Mutations in a minibinder against an elongation factor G-binding protein zinc-finger domain

The target was the elongation factor G-binding protein C-terminal treble-clef zinc-finger domain-containing protein from Microbacteriaceae.

Target sequence: MRELSEIDIRTSFMNCSKGEAFRIMVPVGLEHLDWERRDYLGWQDPKAPQRAYLVTWRGDEPVGIVLRRADPVASRARFQMCSLCQTPQPADSVALFVAPRSGDAGRNGNTIGTYLCVGLNCSAHVRVEPPVSEIQPDPSAVVASKIEGLLNRLDGFLAKVDSV

Starting minibinder sequence: QFSFEETVEALAREEGYTAEQTGPGSVTVRRGDLSFKVVLAEASRTEVDFDIFAFTKGGASYALIREFHARLKEEFRRRLAQ

A model of the two together, with the target as the first chain:
Amino acid sequence: MRELSEIDIRTSFMNCSKGEAFRIMVPVGLEHLDWERRDYLGWQDPKAPQRAYLVTWRGDEPVGIVLRRADPVASRARFQMCSLCQTPQPADSVALFVAPRSGDAGRNGNTIGTYLCVGLNCSAHVRVEPPVSEIQPDPSAVVASKIEGLLNRLDGFLAKVDSV
Amino acid sequence: QFSFEETVEALAREEGYTAEQTGPGSVTVRRGDLSFKVVLAEASRTEVDFDIFAFTKGGASYALIREFHARLKEEFRRRLAQ
């Protein structure tokens, strides 16, 4: 993805106030990130670990959301799947995240929930090349297909948060 | 093989900072009034991704933290190449 500045990030949020966006702890040293290997920037708040943030580009506009990680529920499942990257993971590596909808809907308590990687690291998961085999002869085509799927599902989720 | 936390602590001490592990994949780094947290985001055979969050305000503090970020990224790249 194209590099995000701190200003891009702070002006991107569609589901919090300008005052809230100003107070978000944004990572320092954004210029040192490997932006070409990312499809979005995601992080957990270092002072409030149940809060998380996700920012990407939709065309030429930065678009970001505030998320809350729901408390874990006791489960016998060994694996869970992230809704964005669709990579199966150990159950404790995936959590329910809830976003207030934008505008009046969010102010009235409307939310959208989805299962996400706890590390907000979908871009790394989709870039793991599968082994070469007779069934899977082209690992780079598999990675390209997974990235396309991630981008499409991310766009769809952001559209659900947007109350317009 | 190397530990994320030990690598951050070693670089911090080499640079004249104090460092303390504040949880799994989390190291808090200090020097005088300067304070920041280094948090592991993802580790693989080929990459170590991390984020740095400033607890200290000010442009001079951010410049030092951004420099630390760059040096830590290079240190991980060097260790992964071995």

All structures and binding outcomes described here were predicted by a model, not measured.

The first candidate, E47L/D49L/I52V on binder strand 4, was a much poorer predicted binder than the starting design, which remained the running best. The leucines removed negative charges near target D34, but also a salt bridge to target R37. The binder docked differently, and V52 lacked the backbone hydrogen bond that I52 had made to target V28.

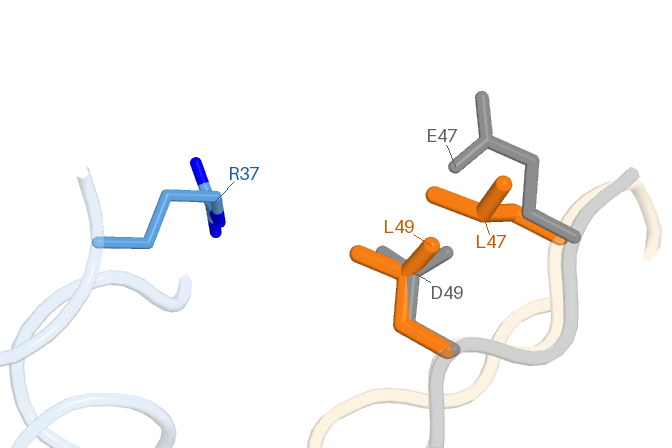
D49L/E47L near target R37, with old side chains gray, new ones orange and target residues blue. Dashes in these pictures mark polar contacts in a single prediction; the text counts only contacts that most of the models share.

F50L, also on strand 4, made predicted binding much weaker. F50 had only grazed target L33, yet the model could no longer place the binder reliably. So slight a contact did not explain the loss.

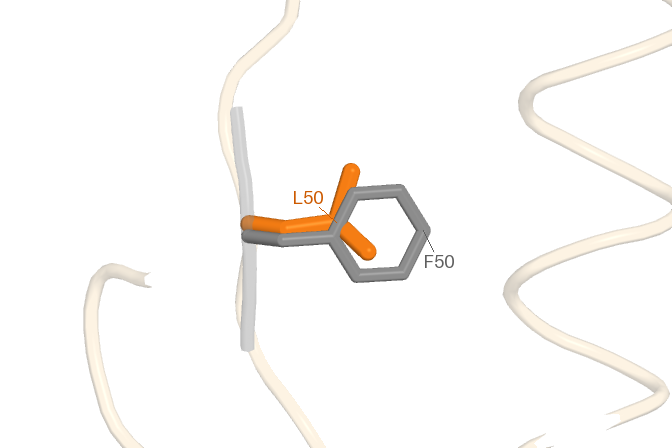
F50L, with the variant laid onto the earlier pose.

A41Q, on strand 3, gave a better predicted binder and became the running best. Alanine had brushed target G119 and N121, whereas the longer, polar glutamine hydrogen-bonded to the backbone of target L120. Binder D49 also gained a salt bridge to target R38, and both links plausibly helped.

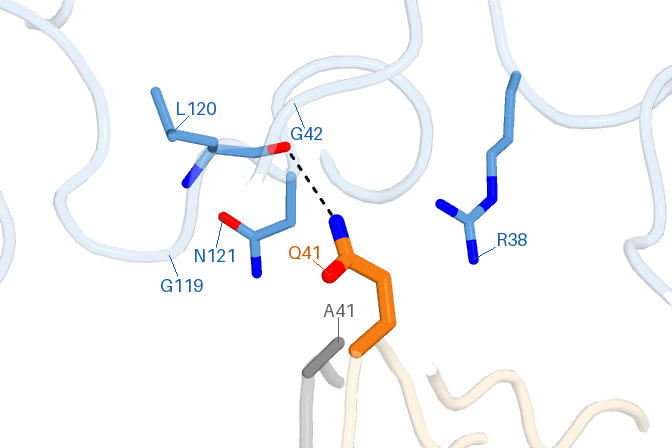
A41Q with target R38, G119, L120 and N121.

Adding E47D/D51E/F53Y to strand 4 was expected to reduce affinity. F53 had nestled among target M25, V26, P27, W43 and P46; in a new pose, Y53 met target P27 and L33 and hydrogen-bonded to R38. The shorter D47 lost target R37, while E51 kept a salt bridge to R38. Leaving the nonpolar patch may have contributed.

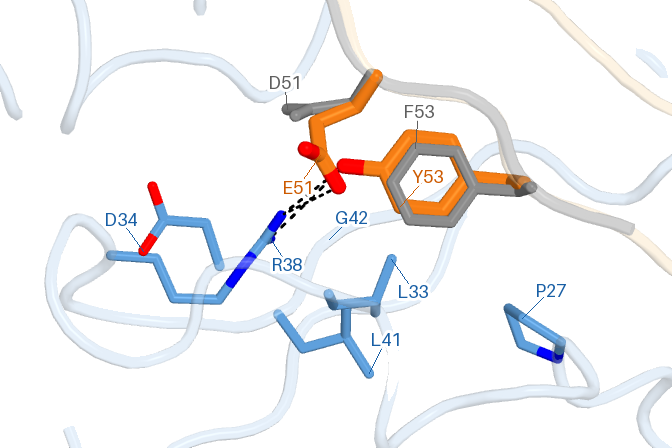
F53Y/D51E with target P27, L33, R38 and L41.

E42G/F50I/R66K, spanning strands 3 and 4 and helix 2, was much less likely to bind, by the model. In an altered pose, G42 scarcely reached target A124, against which E42 had rested, and I50 made no lasting contact. K66 retained the positive charge but lost arginine's contact with target V28 and its salt bridge to E31.

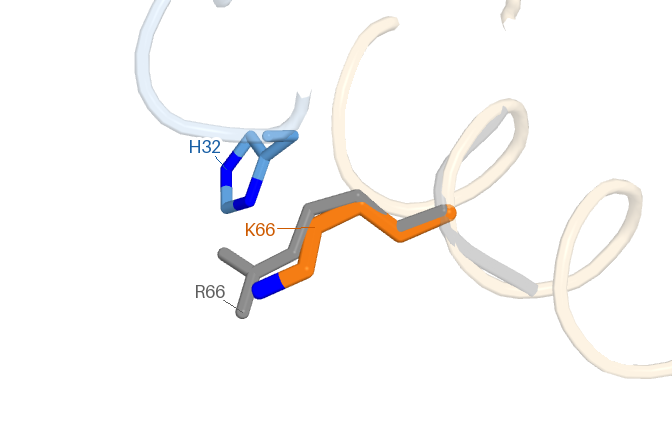
R66K beside target H32.

Predicted binding was also much weaker with F55D/H69F/K73P. In a binder loop, D55 traded contacts with target M25, P46 and K47 for a salt bridge to K47. On helix 2, F69 could not supply histidine's hydrogen bond to the target V28 backbone, and P73 lost lysine's links to target H32 and D34. Proline may also have distorted the helix.

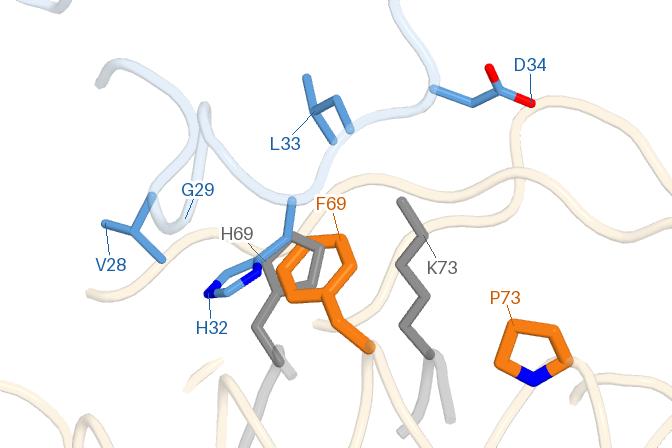
H69F/K73P with target V28, G29, H32 and D34.

F55K/R66F/K73E, in the same loop and helix, was expected to reduce affinity sharply. No dependable pose emerged. The mutations removed the ring lying against target M25 and P46 and the positive partners of target E31 and D34, any of which could have mattered.

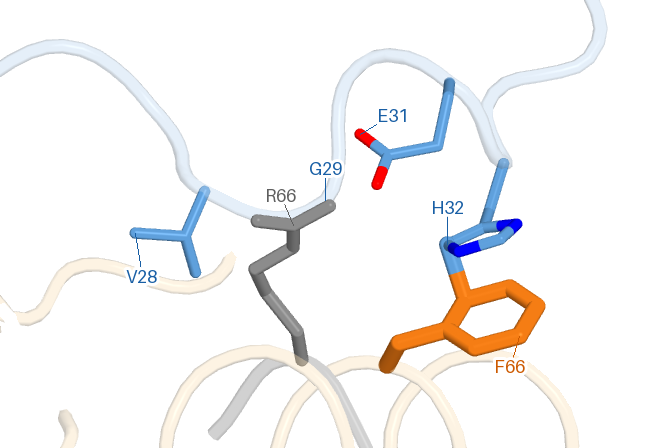
R66F with target V28, G29, E31 and H32.

I52Y on strand 4 yielded a much poorer predicted binder. I52 had bonded backbone to backbone with target V28, and the variant's placement was uncertain. Tyrosine offers the same backbone groups, so its bulk may have disturbed the strand's fit.

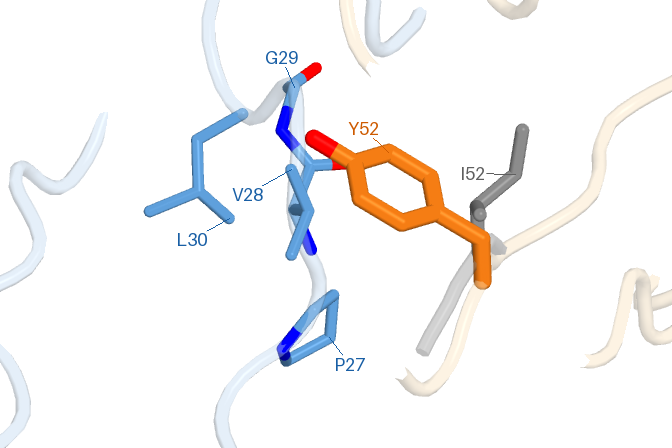
I52Y laid onto the earlier pose, near target P27, V28, G29 and L30.

With E42A on strand 3, the model found binding much less likely. Contact with target A124 became marginal and the pose changed, suggesting that glutamate helped to position this edge of the binder.

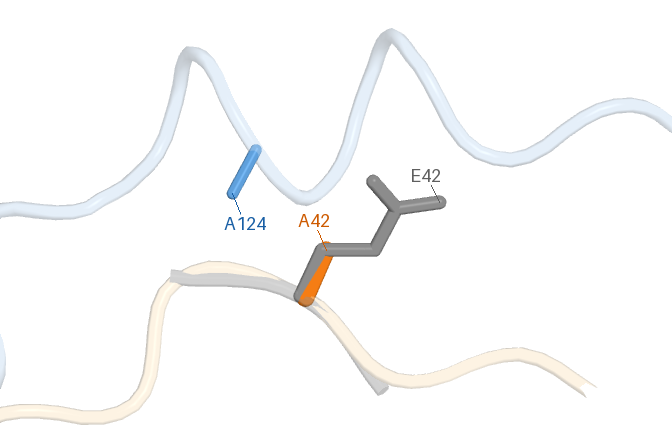
E42A beside target A124.

E42Y/I52L/R66A greatly weakened predicted binding. The binder sat differently, with Y42 only skimming target A124 despite its size. L52 lacked the backbone bond to target V28, and A66 lost arginine's contacts with V28 and E31. These effects could not be separated.

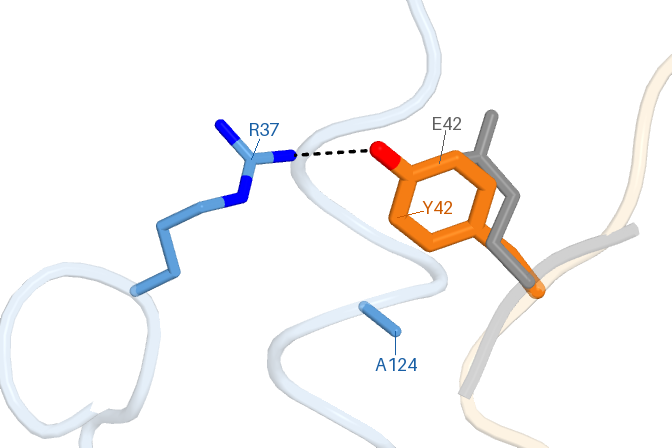
E42Y with target R37 and A124.

E47V/F53L/K73H was likewise a much poorer predicted binder. In a changed pose, V47 lost target R37, and H73 lost target H32 and D34. L53 rested on target L33 instead of the patch around W43, hinting that a smaller nonpolar side chain could not replace the ring.

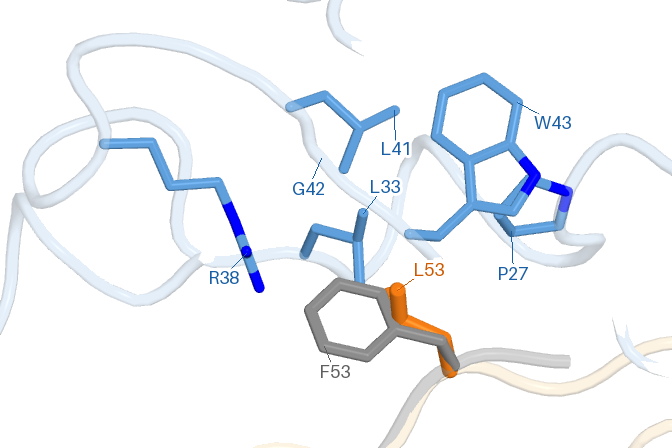
F53L with target P27, L33, L41 and W43.

K73N alone, on helix 2, was expected to lower affinity greatly. Lysine had hydrogen-bonded to the target H32 backbone and paired with target D34. The shorter, neutral asparagine did neither and the binder reoriented, so length or charge probably mattered in this design.

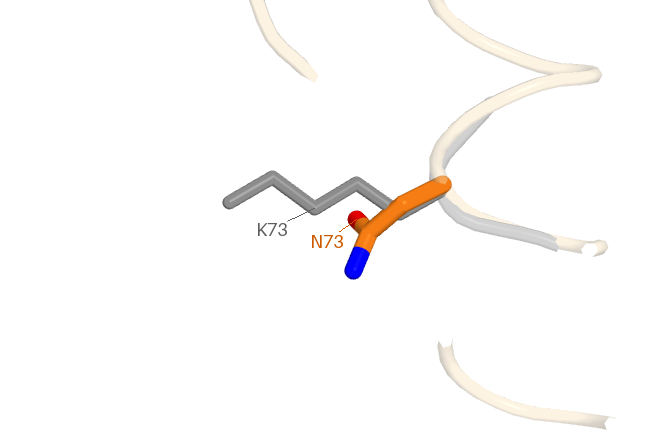
K73N, with the old binder laid onto the new pose.

Q41P on strand 3 made binding far less likely, by the model. Proline has no hydrogen-bond donor, and the bond to the target L120 backbone disappeared. The pose shifted, separating binder E42 from target A124 and binder E47 from target R37; new contacts by binder A43 and F53 apparently did not compensate.

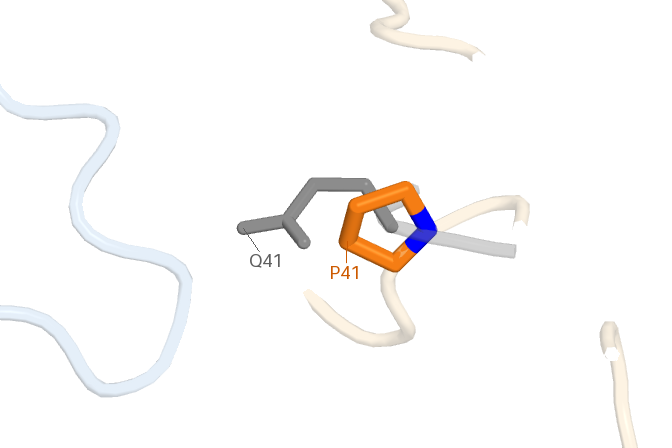
Q41P, with the old binder laid onto the new pose.

R66A by itself left predicted binding much weaker. Beyond arginine's contacts with target V28 and E31, binder I65 lost target V28, and binder H69 lost its hydrogen bond to V28 and its contact with G29. Arginine therefore seemed to hold this stretch of helix 2 against the target.

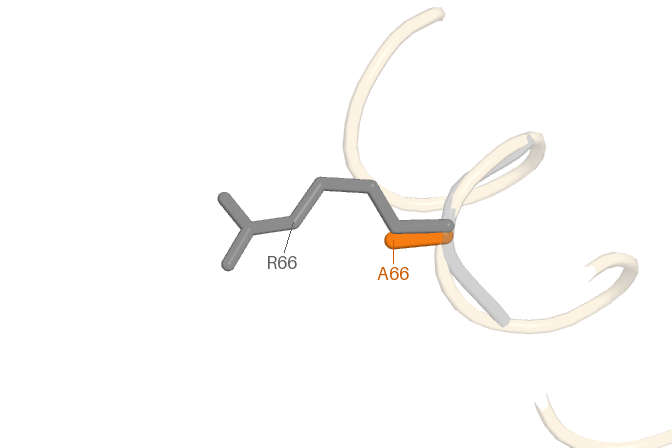
R66A, with the old binder laid onto the new pose.

F50L/D51F/K57L, on strand 4 and the following loop, strengthened predicted binding and joined A41Q in the running best. D51 had touched target P27 and paired with R38, whereas F51 lay against target P27, L33, L41 and W43, a nonpolar surface suited to an aromatic ring. L50 only grazed target L33, position 57 made no lasting contact before or after, and binder K73 lost its links to target H32 and D34. The new ring was a plausible source of the gain, but was not tested alone. F50L, unfavorable by itself earlier, was accommodated in this combination.

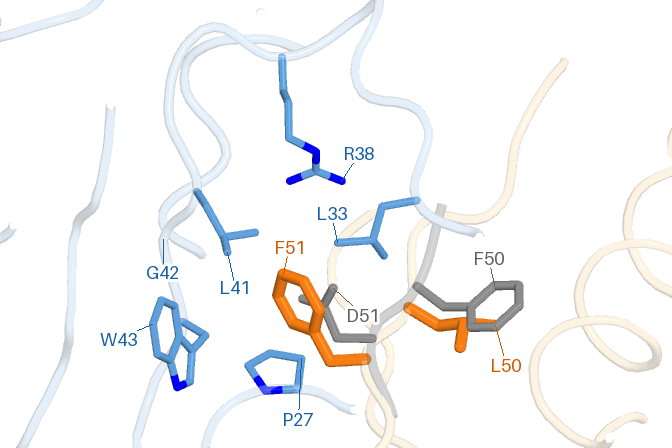
D51F/F50L with target P27, L33, R38, L41 and W43.

Against this new running best, F55V/R66E/A70D was a much poorer predicted binder. The smaller V55 barely reached target M25 and K47, and E66 placed a negative charge beside target E31, where arginine had formed a salt bridge. D70 hydrogen-bonded to target H32, which alanine had rested against, but binder I65 and H69 lost their links to target V28.

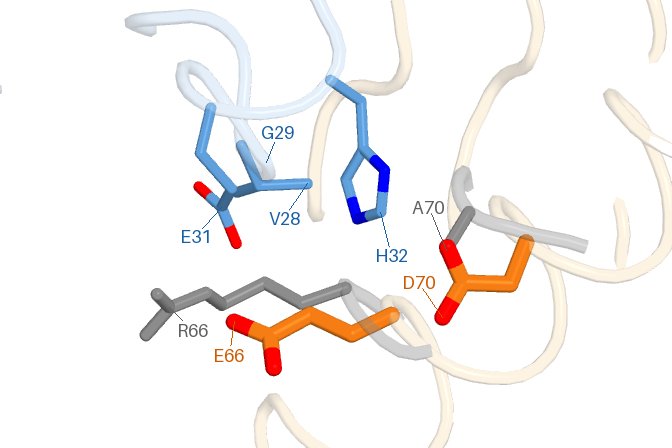
R66E/A70D with target V28, E31 and H32.

Predicted binding fell steeply with F51V/F53Y/Y62R. On strand 4, V51 retained only target P27, and Y53 lost target M25 and V26. On helix 2, R62 replaced a faint contact with target V28 by a salt bridge to target E6, which apparently could not offset the reduced nonpolar coverage.

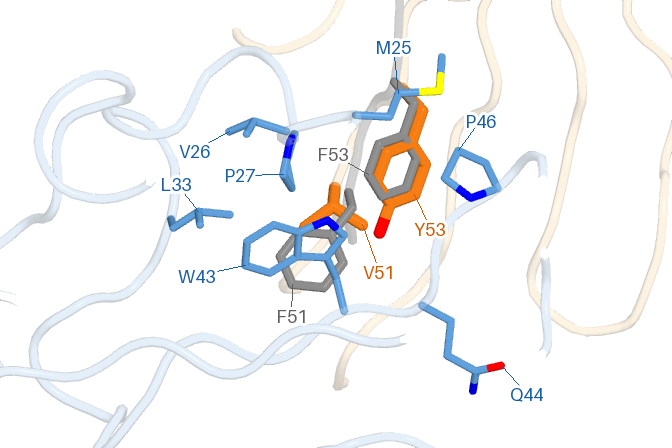
F53Y/F51V with target M25, V26, P27, L33, W43 and P46.

E9R/I65V/A70V was expected to reduce affinity. Position 9, on helix 1, had no stable target contact in either form. On helix 2, the shorter V65 hardly reached target V28, while V70 still met target H32. Binder R66 and H69 lost hydrogen bonds to target H32 and V28, respectively, suggesting a less well seated helix.

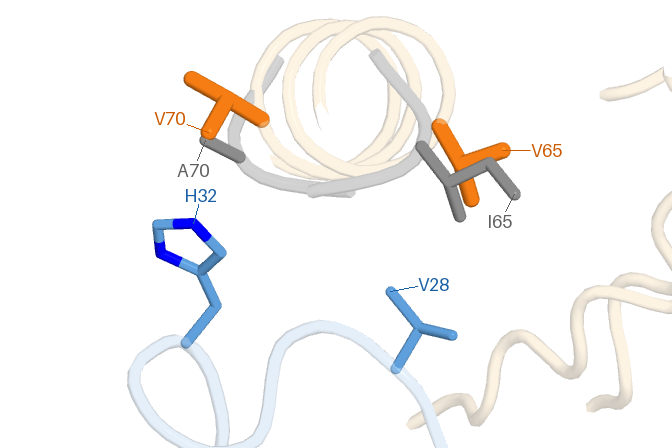
A70V/I65V with target V28 and H32.

The best design overall carried A41Q/F50L/D51F/K57L and was a far better predicted binder than the start, with a confidently modelled interface.

Final sequence: QFSFEETVEALAREEGYTAEQTGPGSVTVRRGDLSFKVVLQEASRTEVDLFIFAFTLGGASYALIREFHARLKEEFRRRLAQ

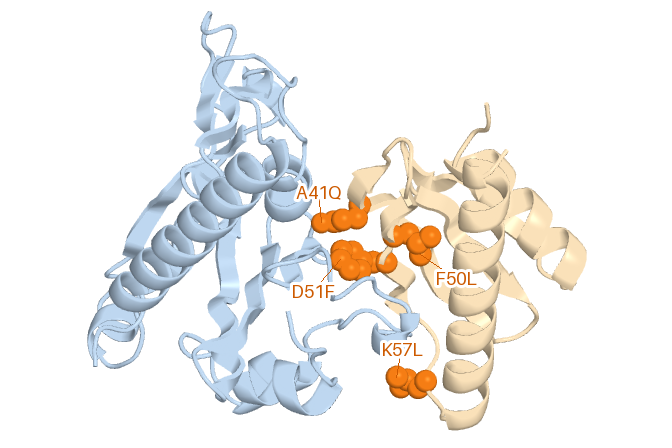
The final complex, with the target pale blue, the binder pale orange and the A41Q/F50L/D51F/K57L side chains as orange spheres.

The predictions favored phenylalanines at binder positions 51, 53 and 55, covering the target's nonpolar surface of M25, V26, P27, L33, L41, W43 and P46, with binder I52 bonded to the target V28 backbone. On helix 2, they favored arginine at 66 opposite target E31, histidine at 69 bonding to V28, and I65 and a small A70 against target V28 and H32. Polar side chains completed the final interface: binder Q41 now bonded to the backbones of target G42 and G119, binder E42 met target N121 and A124, and the acidic binder residues E47 and D49 paired with target R37 and R38.

Single mutations argued against proline at 41, alanine at 42 or 66, and tyrosine at 52. Leucine at 50 depended on context, and asparagine at 73 was unfavorable while K73 still engaged the target. The predictions also disfavored smaller or more polar replacements for the three phenylalanines, and an acid facing target E31, although that evidence came only from combined mutations.